# Substitutions in an antibody Fv against vibriobactin-specific isochorismatase

Target, vibriobactin-specific isochorismatase from Bacilli (possibly a single domain): MIWLDKTRYSAFAGTNLAILLKERNIEEVHLVGVCTDICILHTAVDAYNLGISTVIYANAVASFDAAGHDWALRHFEHTLGATVVK

Starting Fv, with heavy chain (HC) and light chain (LC) each numbered sequentially: VH: EVQLQQSGAELARPGASVKLSCKASGYTSIWASYQWVKQRPGQGLEWIGAIATINGNTRYIQNFKGKATLTADKSSSTAYMQLSSLASEDSAVYYCARLEFDGDYSALAYWGQGTSVTVSS VL: DIVMTQSPASLSMAIGEKVTIRCITSTDVLKYVNWYQQKPGEPPKLLISESNKLQPGVPSRFSSSGYGTDFVFTIENMLSEDVADYYCLQDDRKPLTFGGGTKLEIK

The predicted pose of the binder on its target:
Amino acid sequence: MIWLDKTRYSAFAGTNLAILLKERNIEEVHLVGVCTDICILHTAVDAYNLGISTVIYANAVASFDAAGHDWALRHFEHTLGATVVK
Amino acid sequence: EVQLQQSGAELARPGASVKLSCKASGYTSIWASYQWVKQRPGQGLEWIGAIATINGNTRYIQNFKGKATLTADKSSSTAYMQLSSLASEDSAVYYCARLEFDGDYSALAYWGQGTSVTVSS
Amino acid sequence: DIVMTQSPASLSMAIGEKVTIRCITSTDVLKYVNWYQQKPGEPPKLLISESNKLQPGVPSRFSSSGYGTDFVFTIENMLSEDVADYYCLQDDRKPLTFGGGTKLEIK
């Protein structure tokens, strides 16, 4: 297990995550955690821009804002082309 | 194939609490959720809430916030639902279902046999 | 919460006839409607997921279609073993919500 400390919303921002994934030939990431419309969103957007496929587990993500949560899940699926596991 | 065994029937007095269990056996992964459904006699199905096994994330329908509390024990592959402050309208059959995060299917395919809860005054 | 309006509430059909059950959602749920069969004393059984994906072991006389807000479930050539209650469910977003159910009987 690898621990990365982040200082921004995206797990990629200011970390060596992209390098670690490249070194291991990882082309797909699976996202769980909080908040769906904040850290998960920003991480998914970065993965998209890096050409890394994403899978979001809808039952394993959450937000304080129900509307933001639902919007983010739709955004992942339709705009980012991610797989959303309902 | 996953099989779900629910705990036995409960008879309770108004104001009491009960804790229902749902034990999974067969091939199981940490990538799943347990979901709970209520059905009163002769009535339809009502979703209560869900708990994700990987991180304990929960979601409830508004009517059951404060009424139901979902927990899970990964080591025993068992999910729990506690119903508090029981009233006559809580008398129903309660189903657990397990959603596997497996492939393209993300639907409630695995169901327990149901647990009958009767609240008598 | 998304309201699922299922119709008819009950239906009597002769063996060999076509059964049609409809679900209308209060908002767009894309393809995310599932169909369940429930016989007395049993838990619900998943027949169809994601509007049109037939589950393994379910006979091909069962089918469904729809996208957005309007969904149709069909049994071709009804058999006596199809007597049950049927429910639609949306799982696009939480909370999950069921239709009111359709009681299917033999005429």

All structures and outcomes here are model predictions, and none comes from an experiment.

Trial 1. LC L30D, in CDR-L1, is predicted to bind worse than the starting design, which remains the template. The leucine rests against target R74 and H78, both helical residues. Aspartate could in principle pair with the arginine, but the model finds no reliable placement for the variant. The leucine's nonpolar surface may matter more here than a complementary charge.

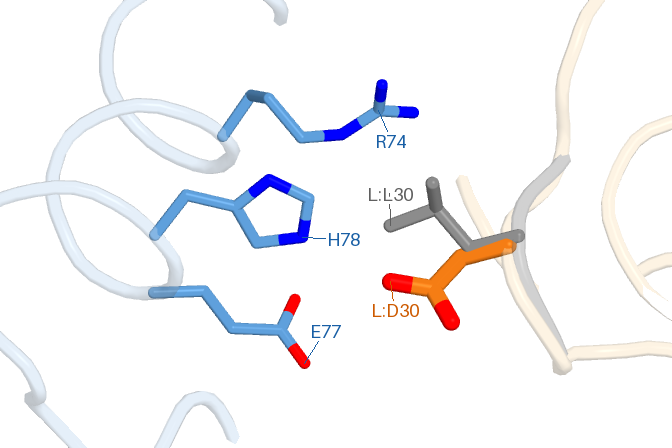
LC L30D overlaid on the template's pose, with the old side chain gray, the new one orange, and target R74, E77 and H78 blue. Dashes in these pictures mark polar contacts in a single prediction; the text counts only contacts that most of the models share.

Trial 2. LC Y32F, also in CDR-L1, underperforms the template in silico. The tyrosine hydrogen-bonds to target E77 and lies against both E77 and K86. Phenylalanine keeps the ring without the hydroxyl, and the pose becomes uncertain, which suggests that a polar group is useful between these charged residues.

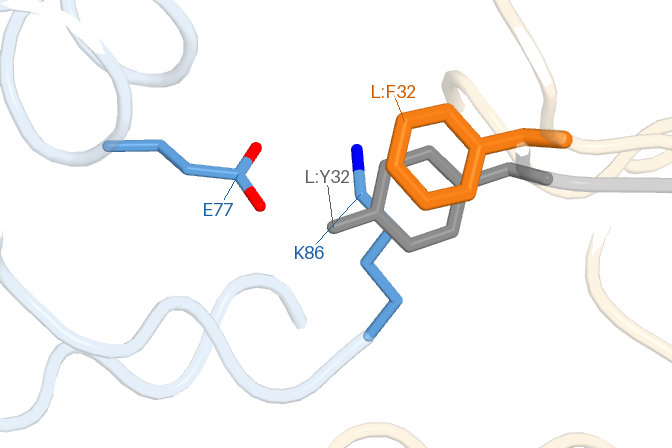
LC Y32F beside target E77 and K86.

Trial 3. With LC D92E, in CDR-L3, predicted binding is weaker. The aspartate forms salt bridges with target R74 and K86, and its backbone hydrogen-bonds to K86. Glutamate preserves the charge, yet yields no dependable complex. Its extra methylene may carry the carboxylate out of position.

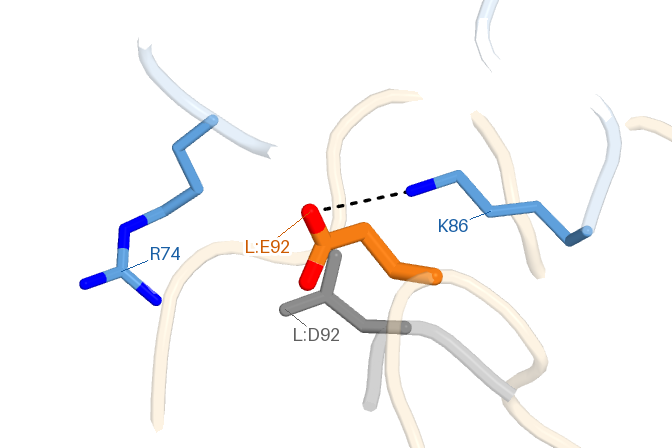
LC D92E with target R74 and K86.

Trial 4. The CDR-L3 substitution LC K94S comes out behind in the prediction. The lysine donates a hydrogen bond to N59, in a target loop. Serine is probably too short to span the same gap, though the variant's pose is too uncertain to confirm this.

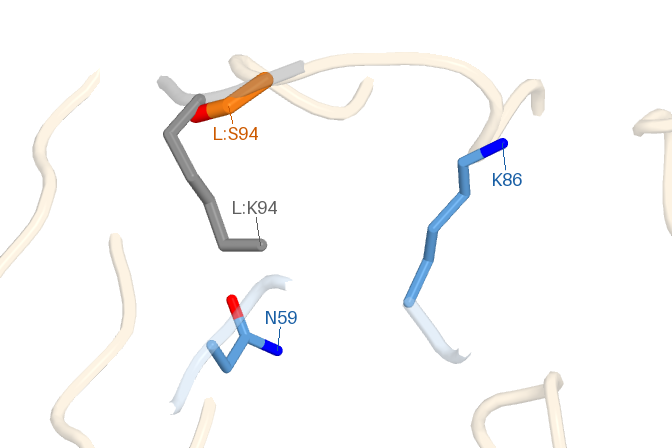
LC K94S near target N59 and K86.

Trial 5. HC A52G, in CDR-H2, is less likely to bind than the template, by the model. The alanine sits against target N59 and A60, while the glycine variant cannot be placed with confidence. Removing the methyl group plausibly leaves a gap and makes the binder's backbone more flexible.

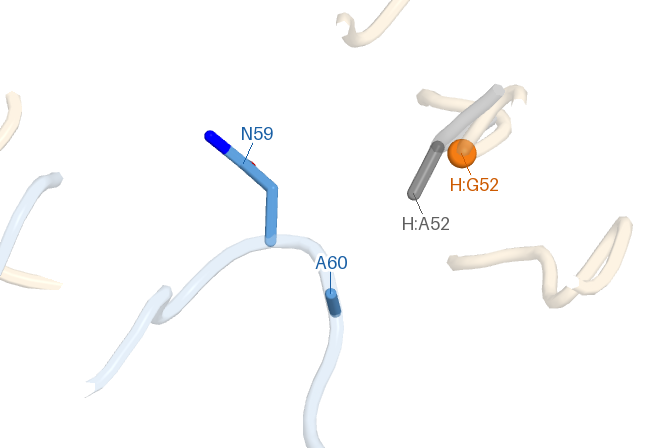
HC A52G overlaid on the template's pose, with target N59 and A60.

Trial 6. LC L30I is predicted to bind worse. Isoleucine is as large as leucine and similarly nonpolar, but branches closer to the backbone. No trustworthy pose results, so the fit against target R74 and H78 may depend on leucine's shape as well as its hydrophobicity.

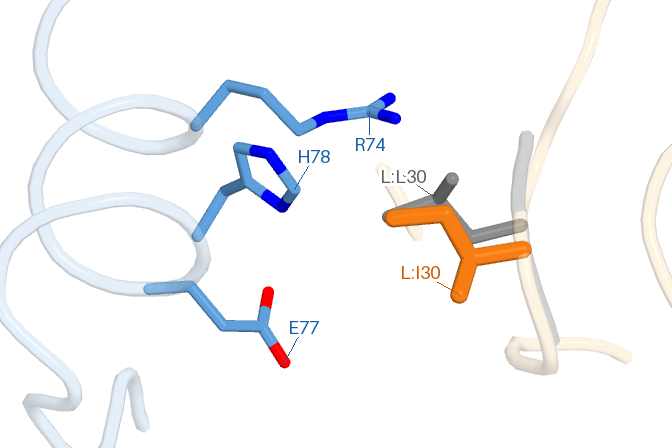
LC L30I beside target R74, E77 and H78.

Trial 7. HC L99V, in CDR-H3, comes out ahead in the prediction and becomes the template. Leucine only grazes target N59 and K86, and valine has similarly faint contact with V85 and K86. The clearer changes are elsewhere: HC W31 gains packing against target H30 and HC S33 gains a hydrogen bond to target N59, while HC F101 loses its contact with N59. The smaller side chain may let the neighbouring loops settle differently.

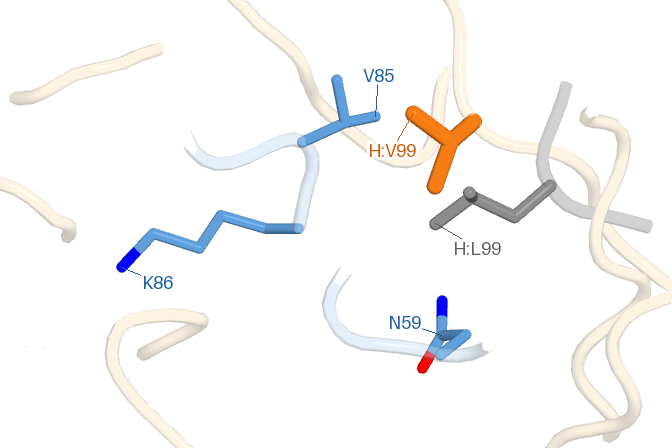
HC L99V with target N59, V85 and K86.

Trial 8. LC L30D, now on the template carrying HC V99, underperforms by a wide margin in silico. The leucine still lies against target R74 and H78, and replacing it again leaves the complex poorly defined. The heavy-chain change does not appear to compensate for losing this light-chain contact.

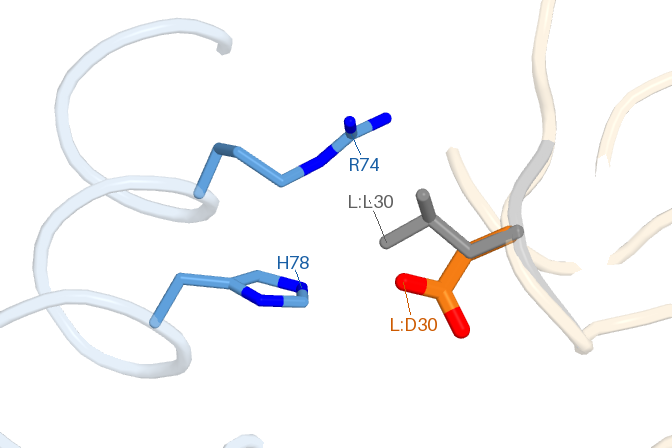
LC L30D overlaid on the template's pose, with target R74 and H78.

Trial 9. With HC W31F, in CDR-H1, predicted binding is stronger, and the substitution is carried forward. Phenylalanine covers target H30, V32 and Y57, just as tryptophan does in the template, and HC F101 picks up a contact with target V55. The smaller ring seems sufficient for this largely nonpolar patch and may let CDR-H3 sit more closely against the target's strands.

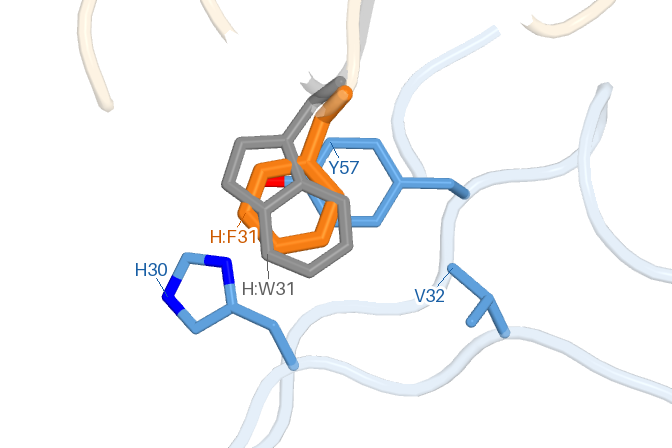
HC W31F against target H30, V32 and Y57.

Trial 10. LC L30D, on the template with HC F31 and V99, is predicted to bind far worse. Once more, leucine's packing against target R74 and H78 gives way to an unreliable pose. The same direction of change across these templates points to a local preference at this position.

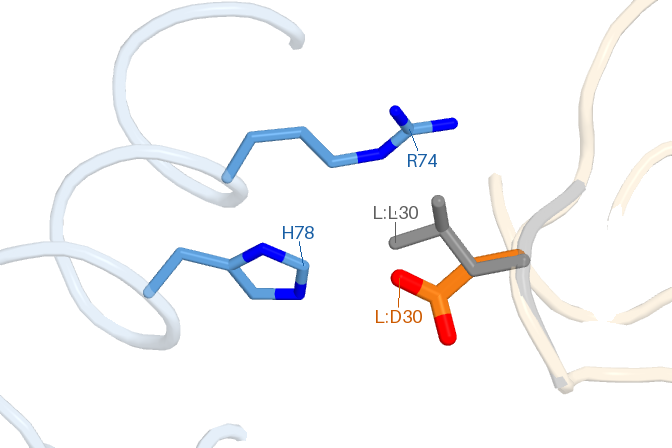
LC L30D superimposed on the template's pose, beside target R74 and H78.

Trial 11. LC D92F comes out far behind in the prediction. Phenylalanine cannot reproduce the aspartate's salt bridges with target R74 and K86, and the model settles on no convincing arrangement. Lost charge and added bulk could both contribute, and this trial does not separate them.

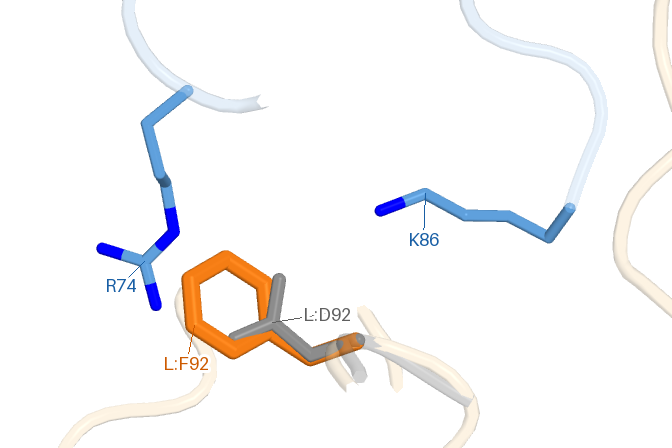
LC D92F overlaid on the template's pose, with target R74 and K86.

Trial 12. By the model, the CDR-L1 substitution LC D28S makes the Fv much less likely to bind. The aspartate's hydrogen bond to target R74 comes from its backbone, which serine also has, yet the variant's placement is uncertain. The contacts do not explain this result, although an effect on loop shape or local charge is possible.

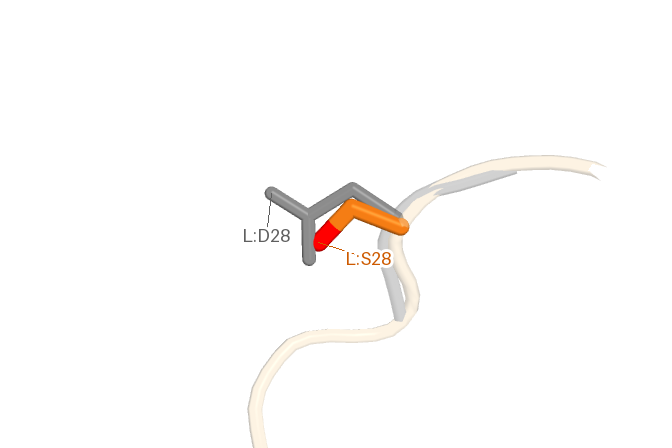
LC D28S overlaid on the template's pose, with no target residue close enough to be drawn.

Trial 13. Predicted binding is much weaker with HC V99P. Valine only brushes target V85 and K86, so there is little direct contact to lose, but the proline variant has no well-defined pose. Proline restricts the backbone and lacks an amide hydrogen, and either feature could distort the base of CDR-H3.

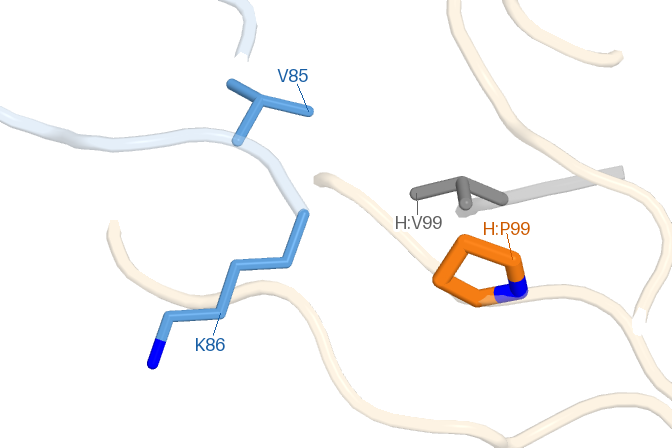
HC V99P near target V85 and K86.

Trial 14. HC F31K greatly underperforms the template in silico. Lysine lies against target Y57 and hydrogen-bonds to it, but gives up the ring's contacts with H30 and V32. HC I54 also loses target V32, and HC F101 shifts from target V55 and T83 to Y57 and N59. The new hydrogen bond appears to be a poor exchange for broad aromatic coverage of this patch.

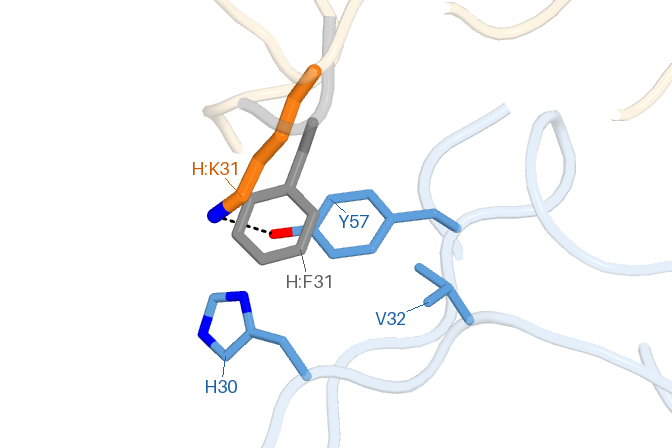
HC F31K with target H30, V32 and Y57.

Trial 15. LC D92N is predicted to bind far worse. Asparagine is close to aspartate in size but neutral, and it loses the salt bridges to target R74 and K86 along with the backbone hydrogen bond, keeping only a marginal contact with K86. A new salt bridge from LC R93 to target D70 does not make up the difference. Together with the glutamate and phenylalanine results, this suggests a need for negative charge on a short side chain.

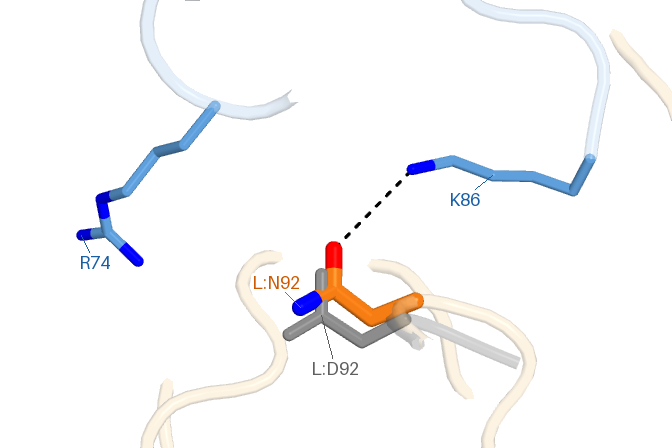
LC D92N beside target R74 and K86.

Trial 16. LC Y32S outperforms the template in silico and replaces it. Serine gives up tyrosine's packing and its hydrogen bond to target E77, and hydrogen-bonds to target K86 instead. HC Q35 now bonds to the backbone of K86, and the backbone of LC D91 also bonds to that lysine, while LC D92 loses its salt bridge and backbone bond to it. Farther away, HC R59 gains a hydrogen bond to target H69. Removing the ring may give K86 room to find new partners, whereas the earlier phenylalanine keeps the bulk and offers no hydroxyl.

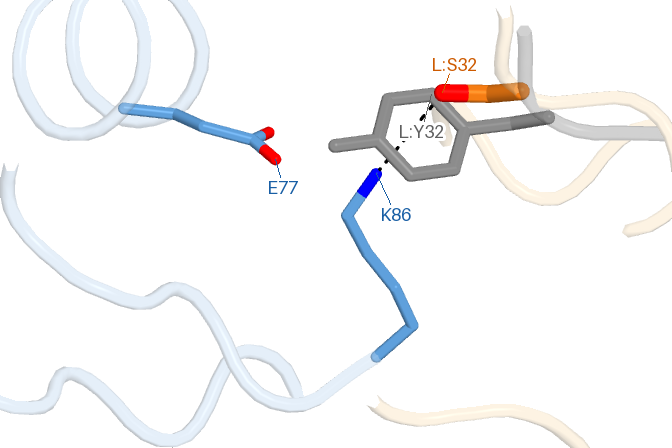
LC Y32S with target E77 and K86.

Trial 17. HC A52Y is much less likely to bind, by the model. Alanine fits against target N59 and A60, and with tyrosine no credible complex emerges, probably because the ring crowds that loop. Since glycine also falls behind, the space seems suited to about a methyl group.

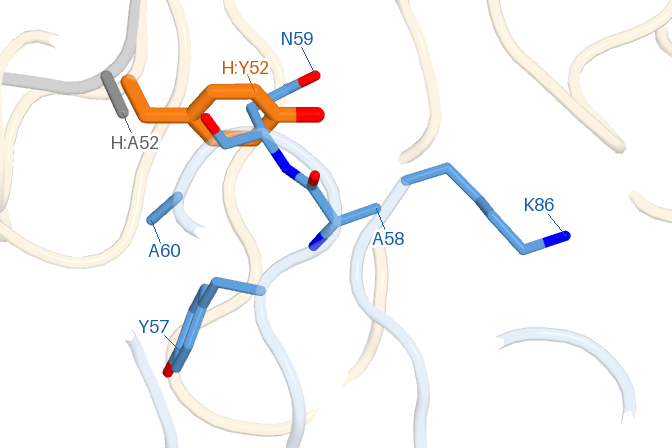
HC A52Y overlaid on the template's pose, with target Y57, A58, N59, A60 and K86.

Trial 18. HC D104E, in CDR-H3, comes out about level in the prediction, and the template keeps its aspartate. Either side chain makes only glancing contact with target T83. This position seems peripheral enough to tolerate extra length when the charge is unchanged.

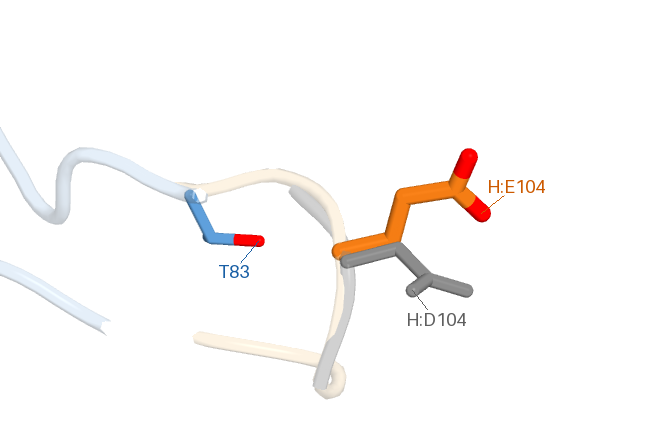
HC D104E near target T83.

The best design is the template from trial 16, which carries HC L99V, HC W31F and LC Y32S. It is predicted to bind far better than the starting Fv, with moderate confidence in the modelled interface.

Final Fv: VH: EVQLQQSGAELARPGASVKLSCKASGYTSIFASYQWVKQRPGQGLEWIGAIATINGNTRYIQNFKGKATLTADKSSSTAYMQLSSLASEDSAVYYCARVEFDGDYSALAYWGQGTSVTVSS VL: DIVMTQSPASLSMAIGEKVTIRCITSTDVLKSVNWYQQKPGEPPKLLISESNKLQPGVPSRFSSSGYGTDFVFTIENMLSEDVADYYCLQDDRKPLTFGGGTKLEIK

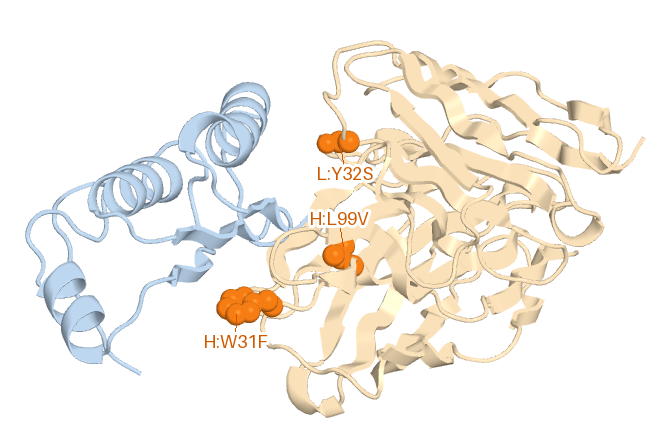
The whole final complex, with the target pale blue, the binder pale orange, and the side chains that differ from the start as orange spheres.

Against the target's strands, the predictions favor nonpolar packing from the heavy chain. HC F31 covers target H30, V32 and Y57, with phenylalanine preferred to tryptophan and strongly preferred to lysine. HC F101, which is never varied, lies against target V55, T83 and V85. At the target loop from N59 to V61, they favor a small alanine at HC 52 and a long polar side chain at LC 94, amid hydrogen bonds from HC S33, N55 and N57. Valine is the best residue tried at HC 99, apparently through its effect on neighbouring contacts.

Against the target's helix, the predictions favor leucine at LC 30 for R74 and H78, aspartate at LC 92 for a salt bridge to R74, and aspartate at LC 28 for less clear reasons. Target K86, the last residue of the sequence shown, is best served by a small hydroxyl side chain at LC 32. It then takes part in hydrogen bonds with HC Q35 and S106 and with LC S32, D91 and K94.

The changes to avoid, by the model, are trading nonpolar packing for charge at LC 30 or HC 31, neutralizing or lengthening LC D92, and shortening LC K94. So are phenylalanine at LC 32, serine at LC 28, glycine or a bulky ring at HC 52, and proline at HC 99. Chemical similarity alone is a poor guide: LC L30I and LC D92E weaken predicted binding at close contacts, while HC D104E makes little difference at the edge.